# Fitting a minibinder to a bacterial cupin-domain regulator

How can a small protein cover greasy helical side chains while also satisfying the charged groups and exposed backbone beside them? That is the problem at this site on a putative bacterial transcriptional regulator with a cupin domain.

Target sequence: MSEQIRLIASRIKELREISEITVEALAAELKISEEAYRSYESGETDIPVSFLYQIANKFNVELSAIITGDAPKLHTYQLVRDGKGVSVERREHYKYHSLAYNFVGKKAEPFIVTVEPEASDSPVHFNSHKGQEFNYIIEGTLKIIINGRELVMNEGDSVYFDSSASHGMKAMNGKKARFLAIIL

Starting minibinder, 69 residues: MNAYKYRLLQSGEPVVIPFEKYVDGELKNALLELEPFEDEDGNRRVKATVYIEDDDGDFVEVTEFSLLL

Folding the sequences together gives this model.
């Protein structure tokens, strides 16, 4: 069986498992036998496009995303489960996970950003970019420095700023900080 | 859009679906071409071909396989 068929089967299985739906329930919804469904997820048998079409509609994804496995273009919504954001290389010293990587036409970039604790005397890494940024602290305490002004933010605090201003961040109290960033 | 594309394939019409693919950290334009055909046993199938746009703007085939219709 071709490697592409095995990869498609794997993507179908992942979509079902992420959605927490049993084979029994999904097969019943699609009006196919459990045996047929299991064969399509096995990677050991041919897969009909009619089945891929049903899967695409059920999970609100593009048919091409199932077939190619690449960045599906989502037009209505993109659900991202906790911890399942797409890691992106945006800044060398902070960990970014996109919460809308595959959404088409997004007008804002939502990220979960993790800042690991560093030595108290380590340098702060500054950045600037055109646009605006909104940060909401989920975990820990974050010091954000905007145009030289130090703002200490605890869980539940938020800041909205012109991101062309020089800004840098540092986790406080020897613990990591996590925040939601919306970049416009 | 899935329903329209599927009806075209059922009627024997080819379908071309643009998408985007990361290649070595760079987001590139790509095309998925789906072409219905009948195999030597009379089964209806779909040839799937993936093209990636190169630096010169030409779409180059990188993958080809088939699926049952």
């Amino acid at each position: 069986m071709s490697e592409q068929i095995r990869l498609i089967a794997s993507r179908i299985k992942e979509l079902r498992e992420i959605s927490e739906i049993t084979v029994e329930a999904l097969a019943a919804e699609l009006k196919i036998s459990e045996e047929a469904y299991r064969s399509y997820e096995s990677g050991e048998t041919d897969i009909p496009v009619s089945f891929l079409y049903q899967i695409a509609n059920k999970f609100n994804v593009e048919l091409s995303a199932i077939i190619t496995g690449d960045a599906p273009k989502l037009h209505t919504y993109q659900l991202v489960r906790d911890g399942k954001g797409v890691s992106v290389e945006r800044r060398e010293h902070y960990k970014y996970h996109s919460l809308a990587y595959n959404f088409v036409g997004k007008k804002a970039e939502p990220f979960i950003v993790t800042v690991e604790p560093e030595a108290s005397d380590s340098p702060v890494h500054f950045n600037s970019h055109k646009g605006q940024e909104f940060n909401y602290i989920i975990e820990g305490t974050l010091k954000i420095i905007i145009n030289g002004r130090e703002l200490v933010m605890n869980e539940g605090d938020s800041v909205y700023f012109d991101s062309s201003a020089s800004h840098g961040m540092k986790a406080m109290n020897g613990k990591k900080a996590r925040f939601l960033a919306i970049i416009l | 859009m899935n329903a329209y594309k599927y009806r075209l394939l059922q009627s024997g019409e080819p379908v071309v679906i643009p998408f985007e693919k990361y290649v070595d950290g760079e987001l590139k334009n790509a095309l998925l071409e789906l072409e219905p055909f009948e195999d030597e046993d009379g089964n209806r199938r779909v040839k799937a071909t993936v093209y990636i746009e190169d630096d010169d703007g030409d779409f180059v085939e990188v993958t080809e396989f088939s699926l049952l219709l």

Every structure and outcome here is computed, and none is measured. Each design makes one swap in the reference, the best binder so far, which is initially the starting sequence.

## Strand leucines facing the target's helices

Q: Imagine a binder that differs from the reference only by Leu67Tyr. How does its affinity compare?

A: It is predicted to be lower. Leu67, on the binder's fourth strand, rests against target Val49 and Ile67. The tyrosine design has no reliable pose, so we can only infer that a large, hydroxyl-tipped ring fits poorly here.

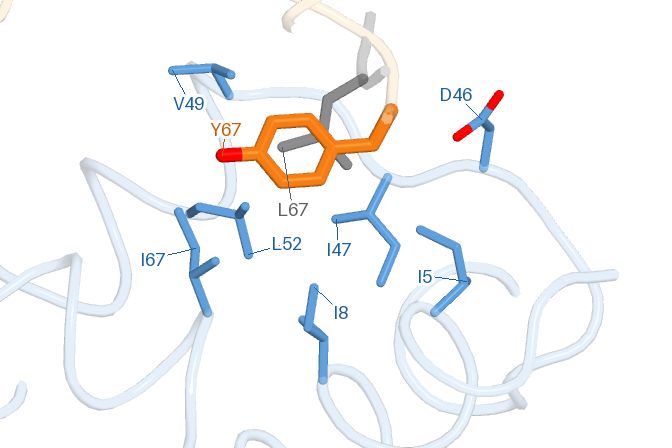
Leu67Tyr, with the old side chain gray, the new one orange and target residues, including Val49 and Ile67, blue. The close-ups each come from a single predicted structure, whose polar contacts are dashed; the text counts only contacts that most of the models share.

Q: Does Leu32Ser tighten or loosen the modelled complex?

A: It loosens it greatly. From the binder's second strand, Leu32 covers target Ser64, Ile67 and Thr68. With serine, no trustworthy pose emerges. A small polar group probably cannot replace that hydrophobic bulk.

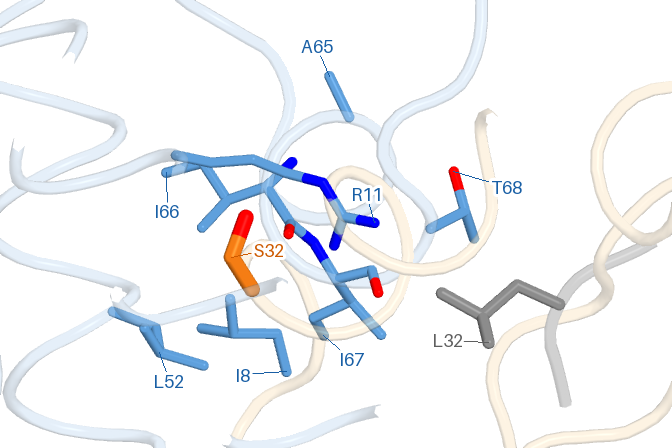
Leu32Ser laid onto the earlier pose, near target Ile66, Ile67 and Thr68.

## The first and third strands

Q: Does Tyr22Val reduce predicted affinity?

A: No, it leaves it about as is. The binder's first-strand Tyr22 hydrogen-bonds to target Tyr101, whereas valine only grazes that residue and target Asp70. The bond appears dispensable.

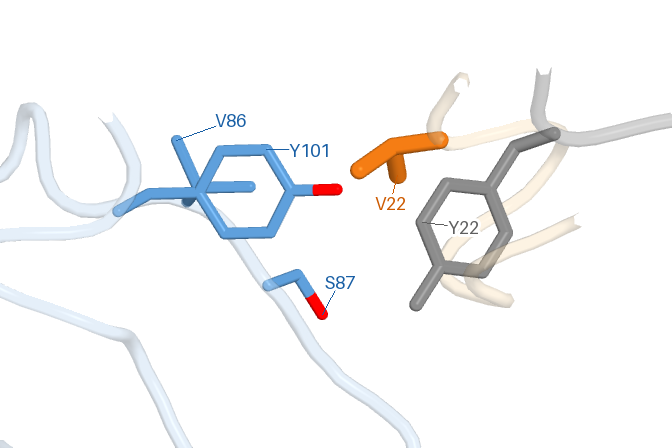
Tyr22Val with target Val86, Ser87 and Tyr101.

Q: In what direction, if any, does Pro18Gln move binding?

A: Predicted binding stays roughly put. The first-strand proline brushes target Lys73, and glutamine finds no lasting partner. Binder Glu20 gains a salt bridge to that lysine while binder Asn2 and Ala3 lose contacts, changes that may offset each other.

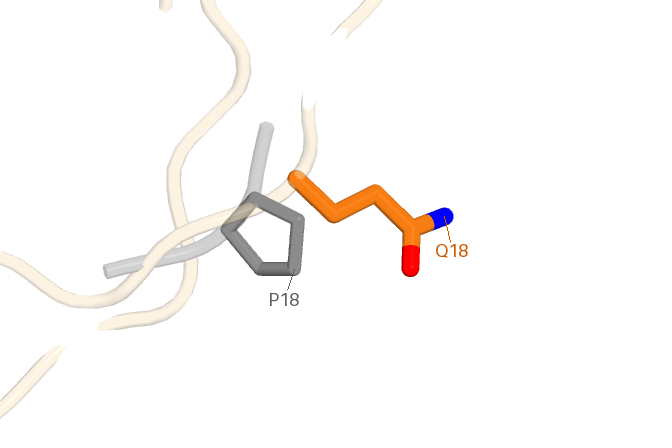
Pro18Gln, with no target residue close enough to draw.

Q: Suppose we need a binder at least as good as the reference. Does Tyr22Ile clear that bar?

A: Yes, it roughly matches it in the prediction, without replacing it. Isoleucine gives up the hydrogen bond to target Tyr101 and makes no stable contact, again suggesting that this position contributes little.

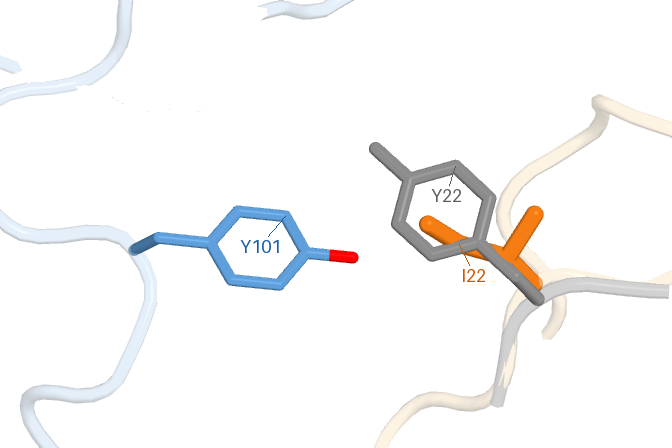
Tyr22Ile near target Tyr101, with the old binder laid onto the new pose.

Q: Does binding get worse or better with Arg45Glu?

A: Most likely neither, according to the model. Reversing this third-strand charge removes a salt bridge to target Asp46, while binder Leu67 and Leu68 gain packing against target Leu52 and Ile47, respectively. Either that compensates, or the bridge is worth little.

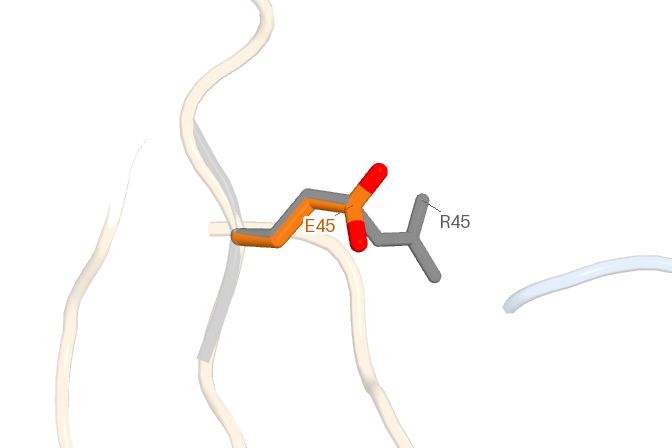
Arg45Glu, with the old binder laid onto the new pose and no target residue near enough to show.

## The fourth strand

Q: Picture the reference with only Leu67Pro changed. How does affinity compare?

A: The computed affinity is lower. Proline keeps leucine's contact with target Val49 but loses target Ile67, and the binder shifts. Proline's short reach and constrained backbone may both be unhelpful in a strand that pairs with the target.

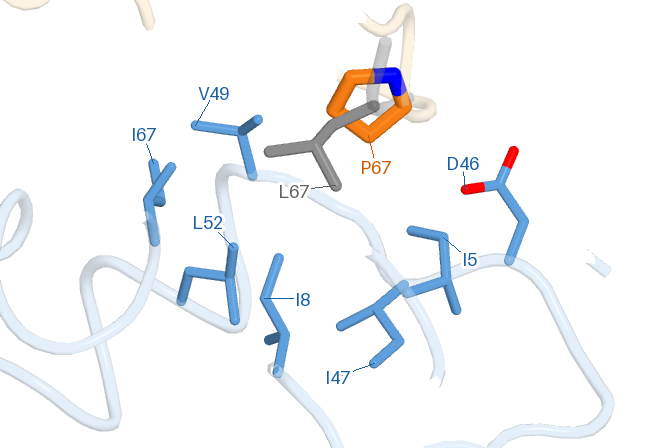
Leu67Pro with target Ile47, Val49 and Ile67.

Q: In the model, does Phe65Gln tighten or loosen the complex?

A: It loosens it. Binder Phe65 lies against target Gln4, Ile8 and Ile67, and glutamine retains only Gln4. A polar amide is probably a poor substitute for a ring covering isoleucines, though contacts near the binder's N-terminus also disappear.

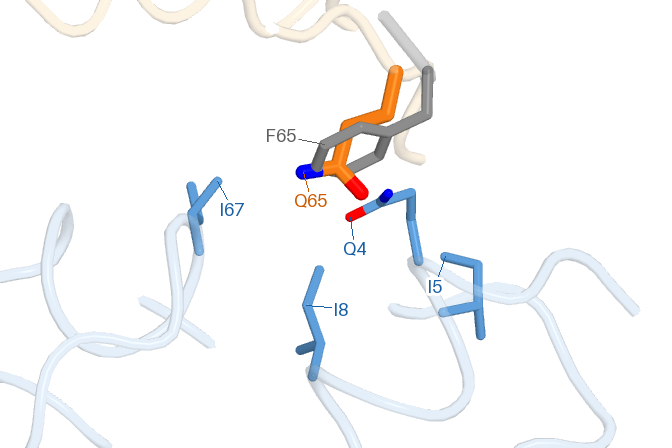
Phe65Gln with target Gln4, Ile5, Ile8 and Ile67.

## Across the binder's sheet and helix

Q: Does Ile17Leu reduce affinity for the target?

A: No, it raises predicted affinity, and this design becomes the reference. On the first strand, isoleucine meets target Ser64, whereas leucine meets target Leu63. Binder Met1 also gains contact with Leu63, and binder Phe19 picks up Ser64. Moving the side chain's branch outward plausibly improves the hydrophobic fit.

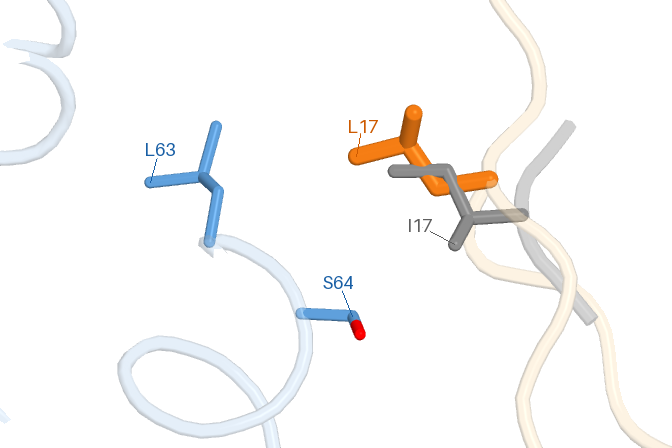
Ile17Leu with target Leu63 and Ser64.

Q: Which way, if any, does Val46Tyr move binding?

A: Sharply downward, in the prediction. Both side chains reach target Val49 from the third strand. Binder Tyr6 loses target Ser50 and binder Leu67 gains target Ile67, which hardly explains so large a drop. Crowding by the ring is one possibility.

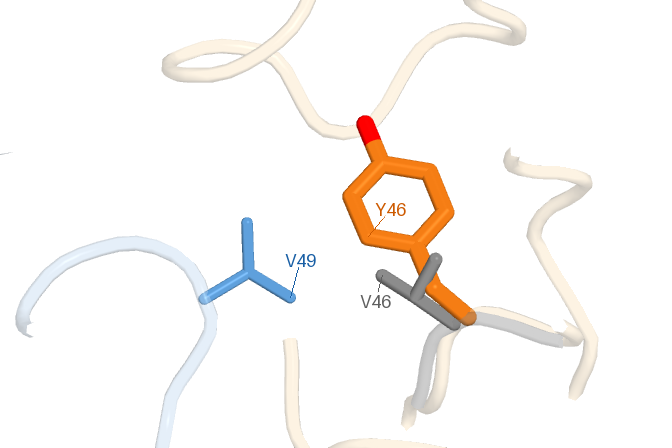
Val46Tyr with target Val49.

Q: Is the Glu20Met design at least as good as the reference?

A: Yes, it surpasses it in the model and becomes the reference, keeping Leu17. The first-strand glutamate skims target Asp70, whereas methionine settles against target Val86. Both the nonpolar contact and the removal of a like charge could help.

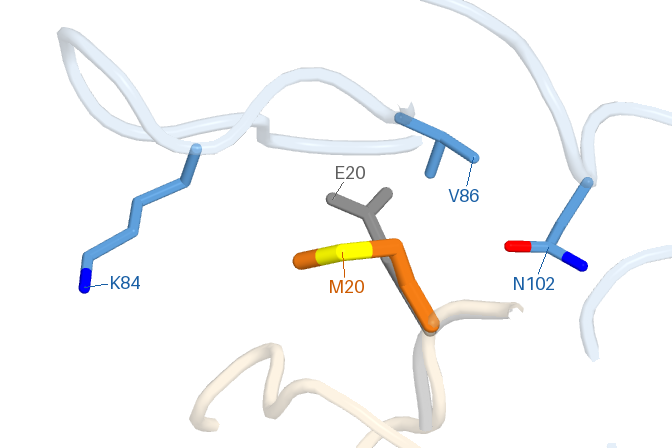
Glu20Met near target Lys84, Val86 and Asn102, with the old binder laid onto the new pose.

Q: Is binding worse or better with Ala3Glu?

A: Neither is expected. In the binder's helix, alanine and glutamate alike only brush target Tyr53, so the new charge probably stays in water.

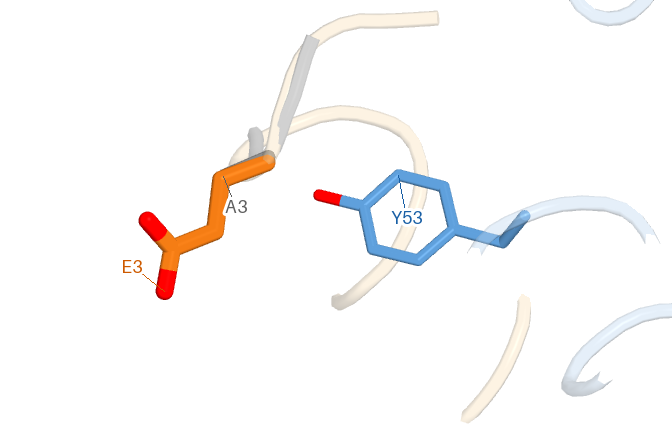
Ala3Glu with target Tyr53.

Q: Imagine changing only Leu67Met. How does affinity compare with the reference?

A: It is predicted to be comparable, so leucine stays. In this reference, leucine touches target Ile5 and Val49, while methionine touches target Val49 and Ile67. A flexible hydrophobic chain seems to serve where tyrosine and proline do not.

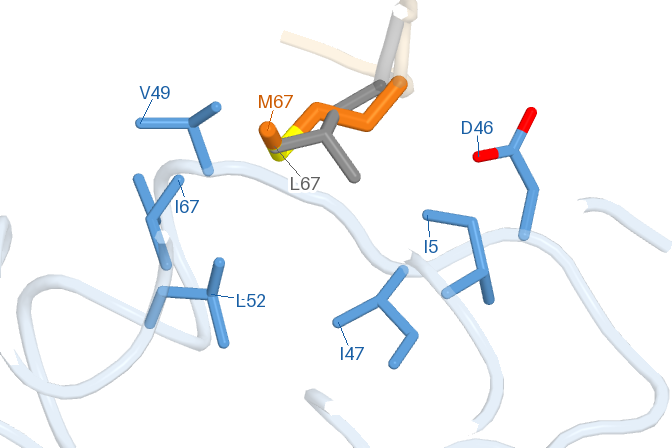
Leu67Met near target Ile5, Val49 and Ile67, with the old binder laid onto the new pose.

Q: Does Leu17Phe tighten or loosen the computed complex?

A: It loosens it. Binder Leu17 touches target Leu63 only lightly in this reference, and phenylalanine lies against target Ser64 instead. Other binder residues gain contacts, so the contacts alone do not explain the loss. Leucine's shape may simply fit better than either isoleucine or a ring.

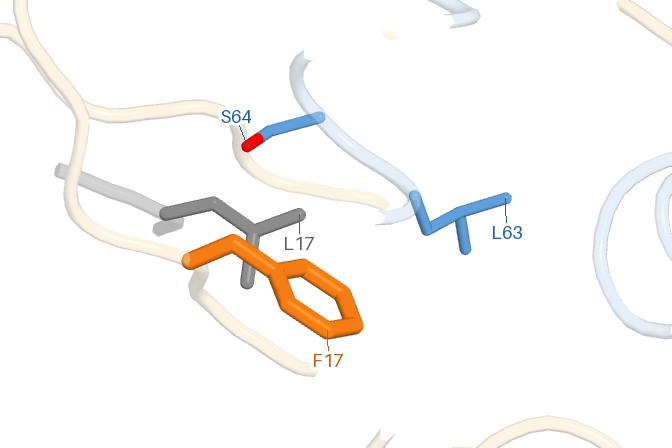
Leu17Phe with target Leu63 and Ser64.

Q: Does Leu68Met reduce the modelled affinity?

A: No, it changes little, and leucine stays. Both fourth-strand residues contact target Asp46 and Pro48 and pair with the backbone of target Ile47 and Val49. Methionine adds packing against Ile47 and a backbone hydrogen bond to Asp46, to no evident benefit. The shared backbone pairing may matter more.

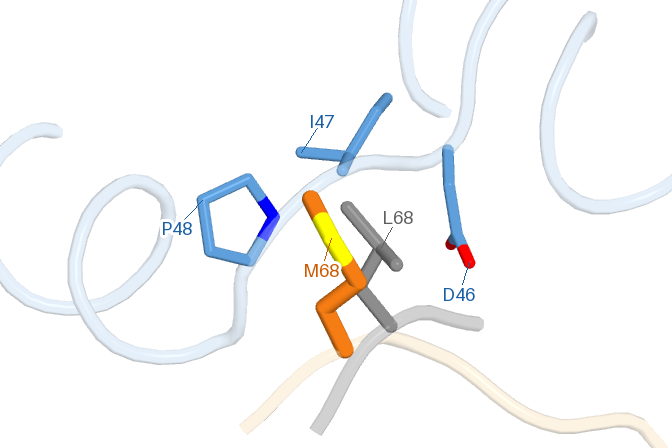
Leu68Met with target Asp46, Ile47 and Pro48.

## Binder lysines near target acids

Q: In what direction, if any, does Lys21Arg move binding?

A: Upward, by the prediction, making this the new reference. Arginine keeps the first strand's salt bridge to target Asp70 and also lies against that residue, perhaps helped by its broad, flat charged group. Binder Phe19 also gains contact with Asp70, and binder Leu69 adds a backbone hydrogen bond with target Val49.

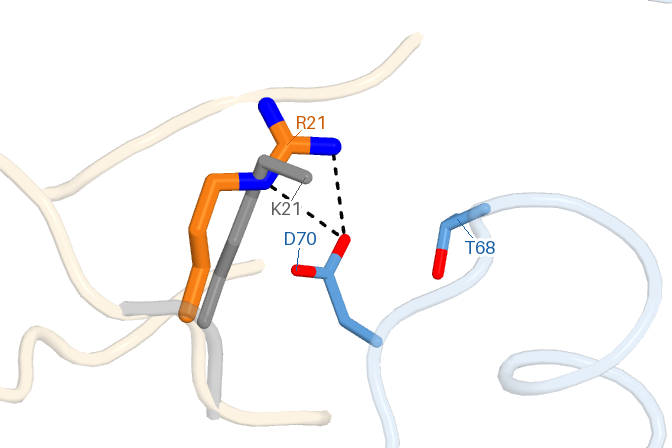
Lys21Arg near target Thr68 and Asp70, with the old binder laid onto the new pose.

Q: If the reference sets the bar, does Lys5Val clear it?

A: No, it is predicted to fall far short. The binder's helical lysine only grazes target Glu89, and valine only grazes target Leu63. Yet the pose moves, taking binder Met1 and Leu17 off target Leu63, and binder Phe19 off target Ser64, while binder Asn2 gains contacts. Valine suits helices poorly and may disturb how this one sits.

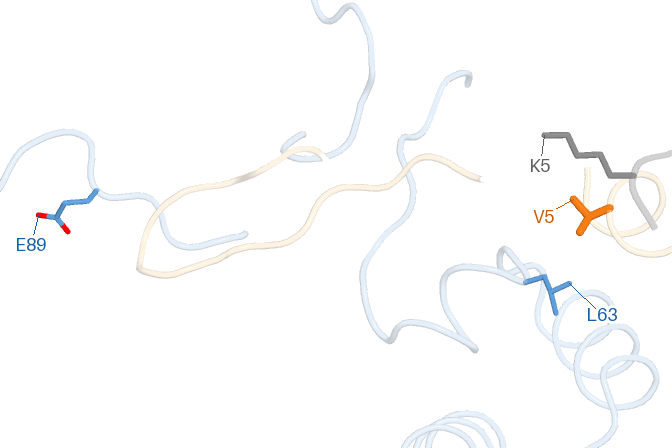
Lys5Val with target Leu63 and Glu89.

## The whole interface

The best design carries Ile17Leu, Glu20Met and Lys21Arg. It is predicted to bind far better than the start, with a confidently modelled interface.

Its sequence: MNAYKYRLLQSGEPVVLPFMRYVDGELKNALLELEPFEDEDGNRRVKATVYIEDDDGDFVEVTEFSLLL

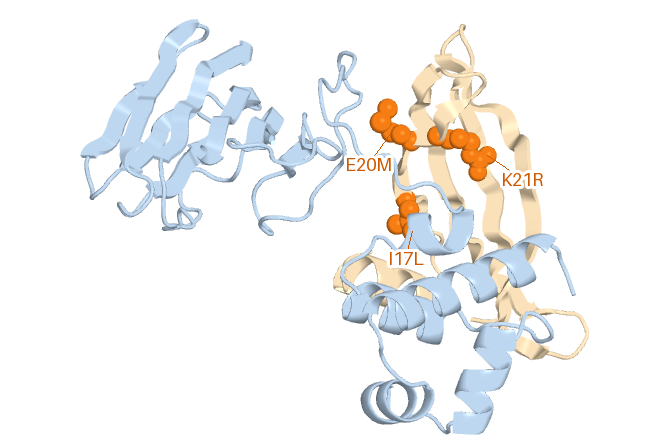
The final complex, with the target pale blue, the binder pale orange and side chains that differ from the start as orange spheres.

So what does this target want? The predictions favor hydrophobic cover for its helices: binder Leu32, Phe65 and Leu67 around target Ile67, compact Val46 against target Val49, and Leu17 beside target Leu63. Methionine also serves at binder positions 67 and 68, and the backbone of binder residues 68 and 69 pairs with the target's.

Near target Asp70, the predictions favor arginine at binder position 21 and methionine over glutamate at 20, although that methionine's contact with target Val86 is not a steady feature of the final model. Binder positions 3, 18, 22 and 45 tolerate the swaps tried.

They disfavor polar replacements at binder positions 32 and 65, aromatic rings at 17, 46 and 67, proline at 67, and valine at 5, where even a residue with little direct contact seems able to influence the whole pose.